Scientist: Which surface of the target does this minibinder cover?

Colleague: It covers a patch of helices, loops and a strand near the end of the chain, offering both hydrophobic side chains and exposed backbone. Every structure and every effect on binding discussed here is computed, not measured.

Scientist: The target is the CRISPR associated protein Cas6 C-terminal domain-containing protein of Megamonas funiformis, or possibly one domain of it: MPRKIIEFIYTLTPMIIKAENGYWKNCMSQEEFEQRFIINLTKKINNFKGDINDKDEINIEKFYSTIEFLNKTPVPMKYKNIKLLGDKVRLAVLDDEKSQEMAYLSLGVGLGEMNSRGAGFVNYRWL

The 63-residue binder, which receives all the replacements, starts as: QKITLEEFKNLPNKSPSAVGYYLFQLYEDGELSEESIEKLKKIVGDEEIFDIALKFFKKDFLN

This is the structural model for those sequences.
Amino acid sequence: MPRKIIEFIYTLTPMIIKAENGYWKNCMSQEEFEQRFIINLTKKINNFKGDINDKDEINIEKFYSTIEFLNKTPVPMKYKNIKLLGDKVRLAVLDDEKSQEMAYLSLGVGLGEMNSRGAGFVNYRWL
Amino acid sequence: QKITLEEFKNLPNKSPSAVGYYLFQLYEDGELSEESIEKLKKIVGDEEIFDIALKFFKKDFLN
Repeated sequence: MPRKIIEFIYTLTPMIIKAENGYWKNCMSQEEFEQRFIINLTKKINNFKGDINDKDEINIEKFYSTIEFLNKTPVPMKYKNIKLLGDKVRLAVLDDEKSQEMAYLSLGVGLGEMNSRGAGFVNYRWL
Repeated sequence: QKITLEEFKNLPNKSPSAVGYYLFQLYEDGELSEESIEKLKKIVGDEEIFDIALKFFKKDFLN
């Protein structure tokens, strides 16, 4: 029986990585942005694992080969009296077993910050 | 930005995050109820996915 492989994860709503006074490109490199993205995802996944009494914490590593920004300009999202700027992204997921596990976990928690306000909801496509 | 029910039904997959997004829309519109939750559960079909999505939604919004 062939095993289904997640090929892409893509945002349905903008992904937010908060940057001081604006959009992340104004103050960080893409390498720094991706580090923030991975750190955020690790925290959310381990918090979820704690909620279900799974003591096996995981350190998320870069589980994708590319991150594609589908937006030409920052995507606004309103939050209370302010406008946050985010991105629409598609991740090309690596096909090894560890990367697939990390991708699967991300489908539960969403990407980036402010998920409780509608940011960073995702879907996926099988290979 | 909202996704319509028809667009949601036509998603190629219904990840827990995608289901959670639709639950969030119902909540924001004041349409979240036992009835709307059951209707969405039937549309999703996969009880494991729906239970995961609802668990994350309750944690994020209902504390």

What do G20Q and K55F do?

Colleague: The mutant ranks better and becomes the current lead. In binder helix 2, glycine only grazes target F121, whereas glutamine rests against it and hydrogen-bonds to the backbone of target G108. In helix 4, lysine skims target D51 and I52, whereas phenylalanine meets the ring of target F48. Either replacement could supply the gain.

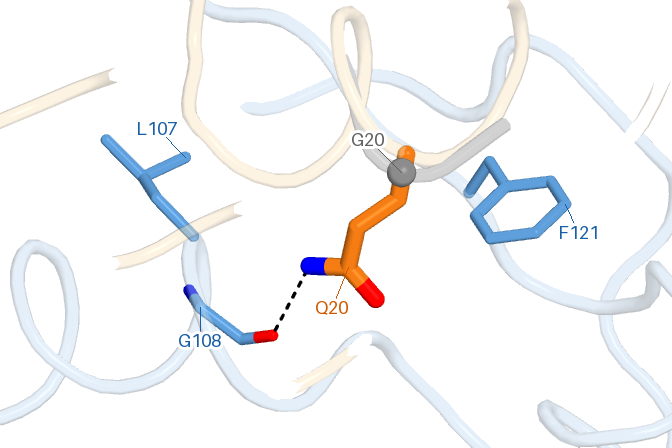
G20Q is shown with the old side chain gray, the new one orange, and target L107, G108 and F121 blue. Only one of the repeated predictions is pictured each time, with dashes for its possible hydrogen bonds; some don't hold up in repeat predictions, and the text doesn't count them.

Scientist: What about adding F24M and I at position 56, F56I?

Colleague: Predicted binding is much stronger, and both are carried forward. In helix 2, methionine keeps target G118 and F121 but gives up R117. In helix 4, isoleucine keeps target F48 and G108 but gives up V109. Binder F55 now also settles against target D51 and I52, so slimmer side chains may let the helices seat better.

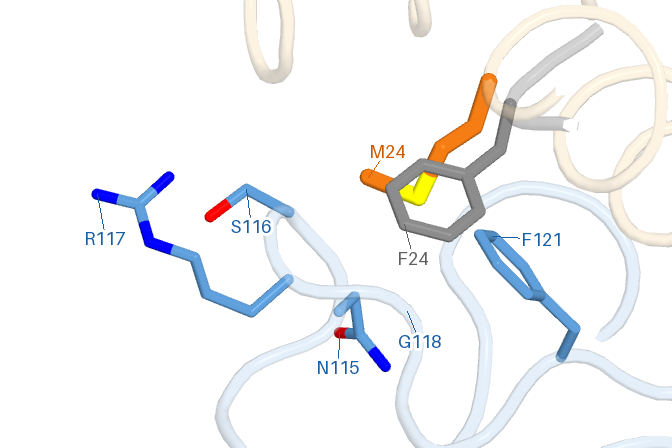
F24M is shown beside target R117, G118 and F121.

Scientist: And S17A with M24Q?

Colleague: That ranks far worse, with no reliable placement of the binder. Alanine lacks the hydroxyl through which binder S17, early in helix 2, bonds to the backbone of target V122, and glutamine makes position 24 polar. Either could contribute.

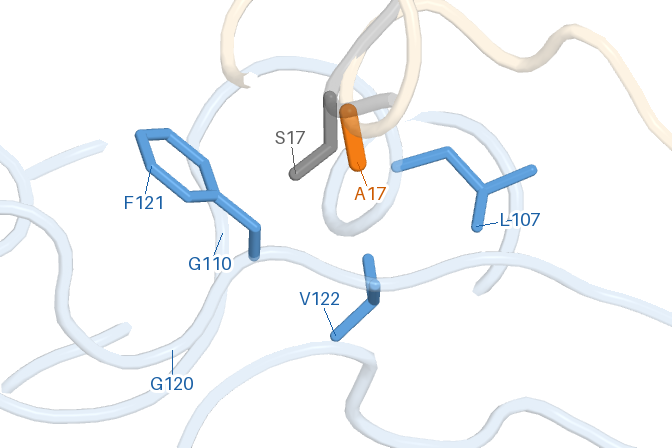
S17A is laid onto the earlier pose, near target L107, F121 and V122.

Scientist: How do K14I and F61L fare?

Colleague: They bring a large predicted loss. Binder loop position 14 hardly reaches the target with either side chain. In helix 4, F61 lies against target N115, S116 and F121, while leucine finds no lasting contact, and the binder shifts. The ring's reach probably matters.

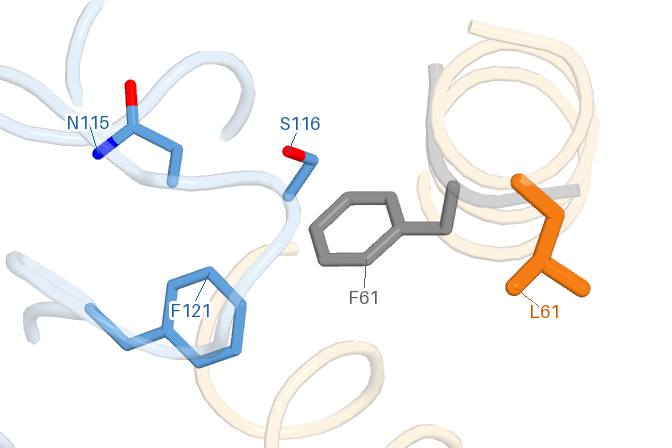
F61L is shown with target N115, S116 and F121.

Scientist: What happens with Q20S and F55M?

Colleague: The mutant is predicted to bind much more weakly. Serine, apparently too short, loses glutamine's bond to target G108. Methionine still meets target F48 and I52, but not D51, and offers no aromatic ring. The two effects cannot be separated.

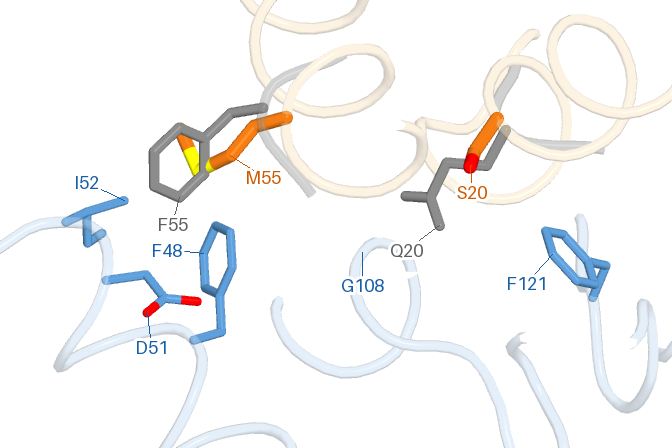
F55M and Q20S appear with target F48, D51, I52, G108 and F121.

Scientist: What of A18M and Y21F, both in helix 2?

Colleague: They rank far worse. Methionine presses on target L12, V122 and N123, which alanine only brushes, and binder S15 loses a hydrogen bond to target N123. Without its hydroxyl, the ring at 21 keeps target T13 and F121 but loses L12. Extra bulk at 18 may disturb the neighbouring bonds.

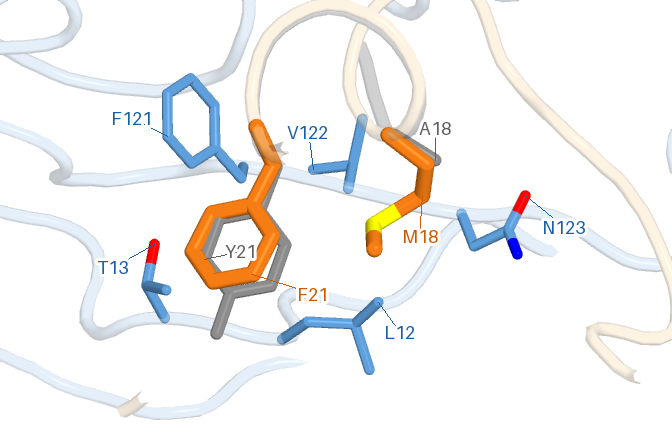
Y21F and A18M appear with target L12, T13, F121, V122 and N123.

Scientist: And N13L with A18V?

Colleague: Predicted binding is weaker. In the binder loop, leucine keeps the backbone bond to target N123 and touches target Y124 and W126, but cannot make asparagine's hydrogen bonds to those two. Valine gains contact with target L12 while binder Y21 loses it. Hydrophobic contact seems a poor substitute for the polar bonds.

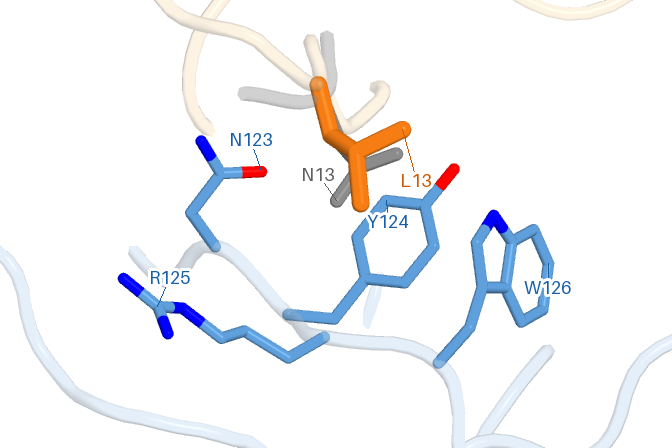
N13L is shown beside target N123, Y124 and W126.

Scientist: How does P16V with A18Y compare?

Colleague: It is predicted to be very damaging, and the binder's position becomes uncertain. Binder P16, at the start of helix 2, normally lies on target L107 and G108. Losing its rigidity could hurt, as could fitting tyrosine into alanine's space.

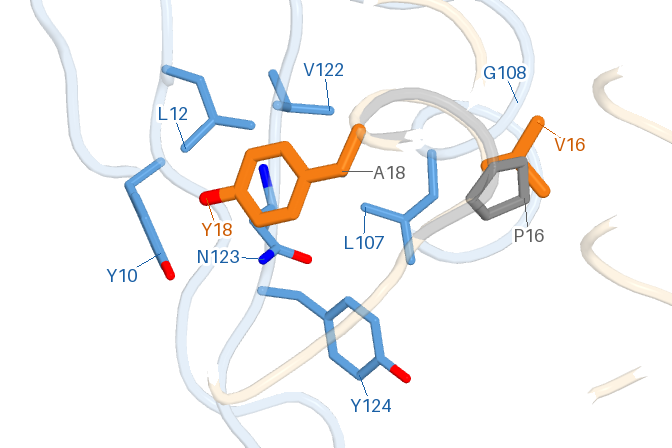
A18Y and P16V are laid onto the earlier pose, near target L12, L107, G108 and V122.

Scientist: What about M24Y and I56Y?

Colleague: The pair ranks far worse. Tyrosine 24 bonds to the backbone of target R117 but leaves F121, and tyrosine 56 adds target V109. Meanwhile binder F55 loses target D51 and I52. This resembles the arrangement with phenylalanines at both positions, again suggesting that large rings hinder seating.

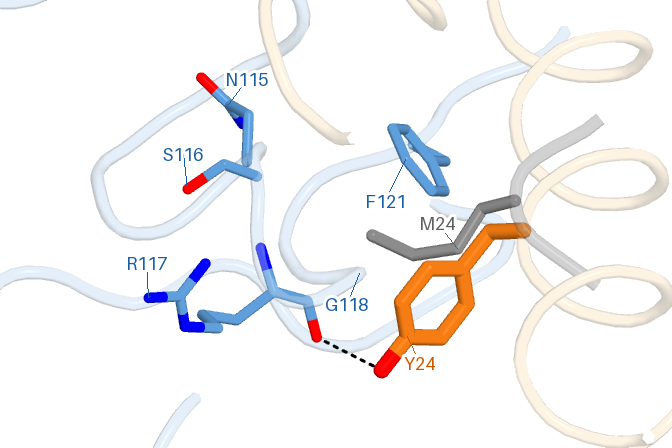
M24Y is shown beside target R117, G118 and F121.

Scientist: And P16F with S17G?

Colleague: Predicted binding is far weaker, and no trustworthy complex emerges. The proline against target L107 and the hydroxyl bonded to target V122 disappear together, which may loosen the start of helix 2.

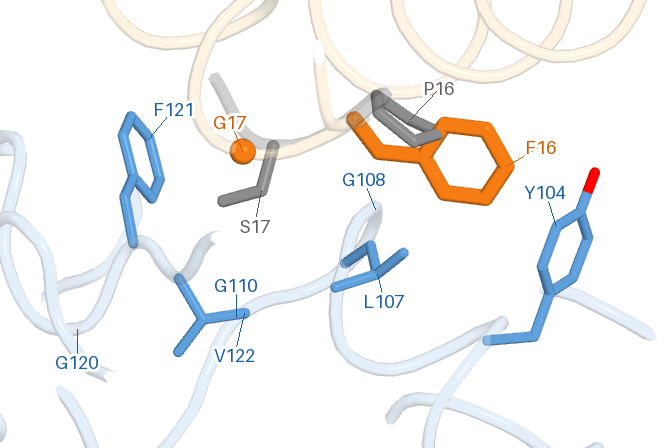
S17G and P16F appear with target L107, G108, F121 and V122.

Scientist: What do S15T and M24I do?

Colleague: They rank far worse, leaving the binding geometry unresolved. Binder S15, in the loop, hydrogen-bonds to target V122 and N123. Threonine keeps a hydroxyl, but its methyl might crowd that strand. Branched isoleucine may also fit target G118 and F121 less well than flexible methionine.

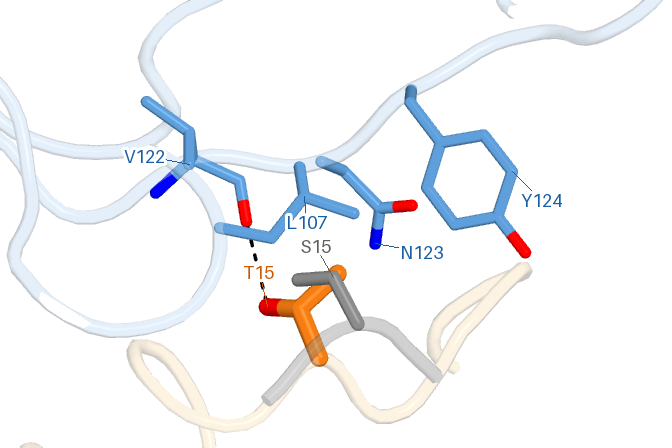
S15T is shown with target L107, V122, N123 and Y124.

Scientist: How about A18L with M24S?

Colleague: That is a large predicted loss. Leucine leans on target L12 and N123 more than alanine does, while serine gives up methionine's contact with target G118 and scarcely reaches F121. Crowding at one position and a gap at the other are both plausible.

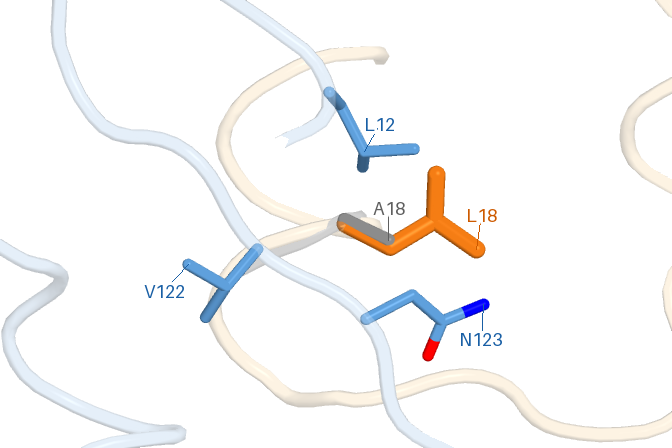
A18L is shown with target L12, V122 and N123.

Scientist: And M24Q with K59R?

Colleague: The mutant is predicted to bind far more weakly. Glutamine keeps target F121 but loses G118. In helix 4, arginine preserves lysine's salt bridge to target D51 without the accompanying packing. These modest changes do not fully explain so large a loss.

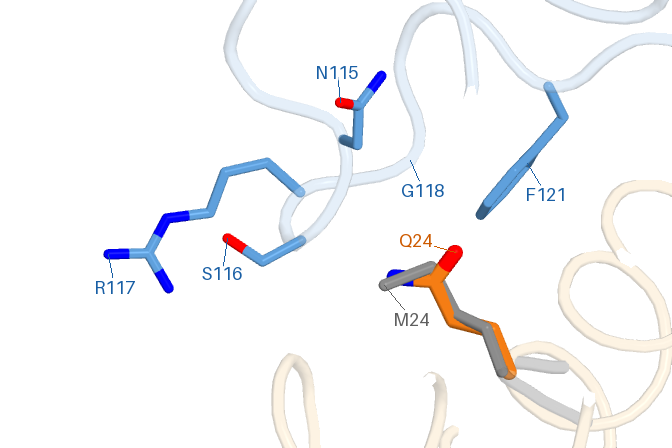
M24Q is shown beside target G118 and F121.

Scientist: What comes of N13Q and S15T?

Colleague: They are predicted to be highly damaging, and the binder cannot be placed with confidence. Each keeps its polar group and adds just one carbon, so the loop's bonds to the target strand from V122 to W126 may depend on exact geometry.

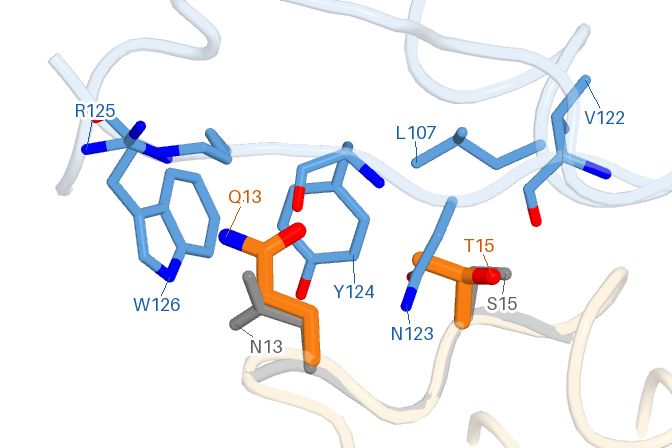
N13Q and S15T are laid onto the earlier pose, along target V122 to W126.

Scientist: What about S17F and D60T?

Colleague: They rank far worse, without a dependable bound structure. Binder D60, in helix 4, only grazes target S116. Putting a bulky ring where serine bonds to the target backbone looks the likelier cause, though that is an inference.

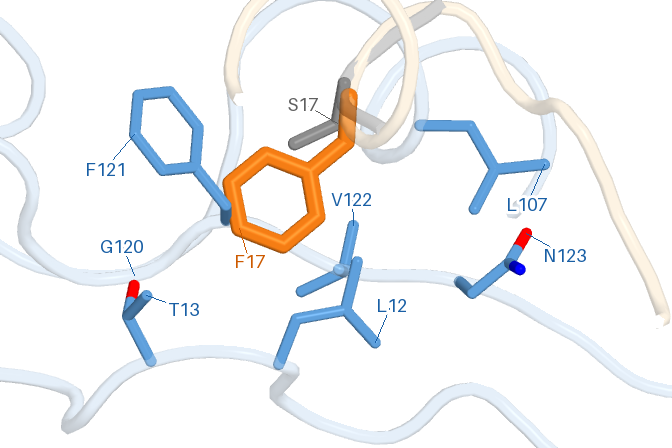
S17F is laid onto the earlier pose, among target L107, F121 and V122.

Scientist: And Q20R with D60Y?

Colleague: Predicted binding is much weaker, and how the binder sits is unclear. Arginine is longer than glutamine and charged, which may not suit the space by target G108. Tyrosine also adds bulk near target S116.

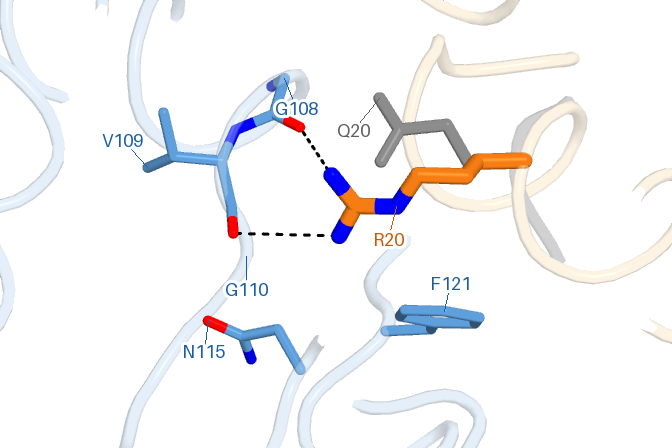
Q20R is shown with target G108, V109, N115 and F121.

Scientist: How do I52F and D60N fare?

Colleague: The mutant is predicted to bind more tightly and becomes the current lead. In helix 4, isoleucine 52 has no persistent target contact, but phenylalanine reaches target F48, Y104, L105 and G108, a largely hydrophobic patch suited to a ring. Neutral asparagine rests on target S116, which aspartate only skims. Together these seem to outweigh the hydrogen bonds lost from binder N13 to target W126 and from binder S15 to target N123.

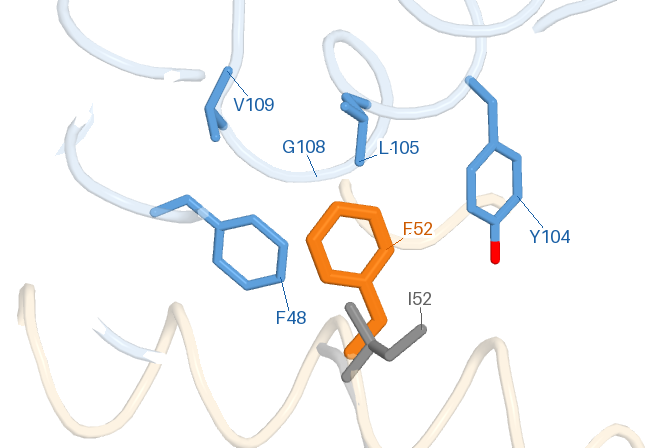
I52F is shown with target F48, Y104, L105 and G108.

Scientist: What happens with S17G and F52I?

Colleague: It ranks worse. Glycine keeps the backbone-to-backbone bond with target L107 but loses serine's side-chain bonds to target L107 and V122. Isoleucine leaves the hydrophobic patch, just brushing target F48. A bound arrangement survives here, so glycine alone probably does not explain the uncertain complex seen alongside P16F.

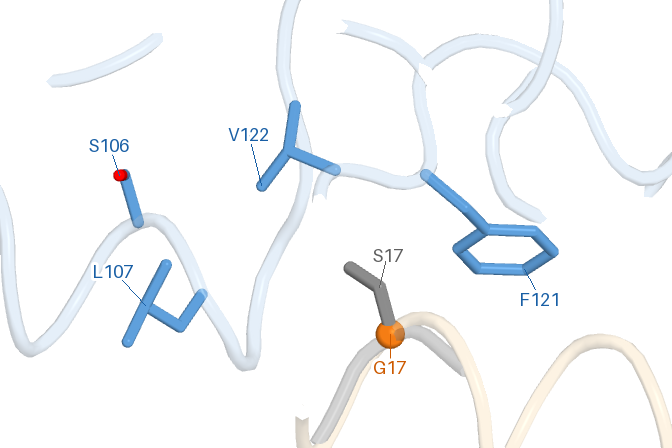
S17G is shown with target L107, F121 and V122.

Scientist: Which design is best overall?

Colleague: The one carrying G20Q, F24M, I52F, K55F, F56I and D60N. It ranks far better than the start, and its interface is confidently predicted. Its sequence is: QKITLEEFKNLPNKSPSAVQYYLMQLYEDGELSEESIEKLKKIVGDEEIFDFALFIFKKNFLN

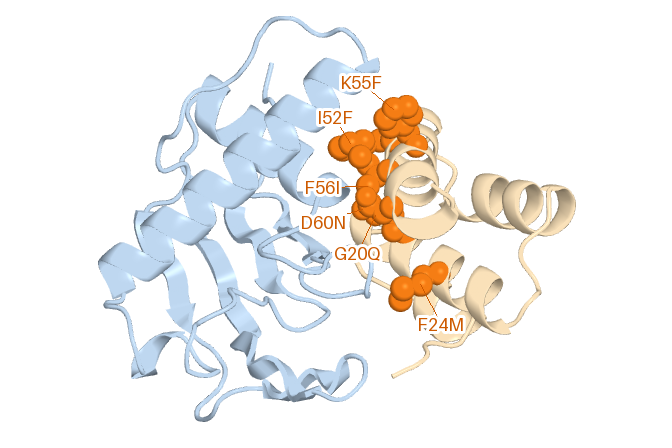
The final complex shows the target in pale blue and the binder in pale orange, with side chains that differ from the start as orange spheres.

Scientist: So what does this target want from a binder?

Colleague: The replacements come in pairs, so single-position preferences are inferred. Along the target strand and beside target L107, the predictions favor compact hydrogen-bonding residues, binder N13, S15 and S17, with rigid P16 and small A18. Further along helix 2, they favor Q20 reaching the backbone of target G108, Y21 against target T13 and F121, and flexible, nonpolar M24 over target G118.

In helix 4, they favor phenylalanines at 52 and 55 and a smaller isoleucine at 56, all around target F48. Binder K59 pairs with target D51, while binder N60 and aromatic F61 cover target S116. The predictions argue against enlarging binder positions 15 to 18, putting rings at both 24 and 56, making 24 polar, or shortening 20 or 61. New contacts tend to be a poor bargain when they displace those of their neighbours.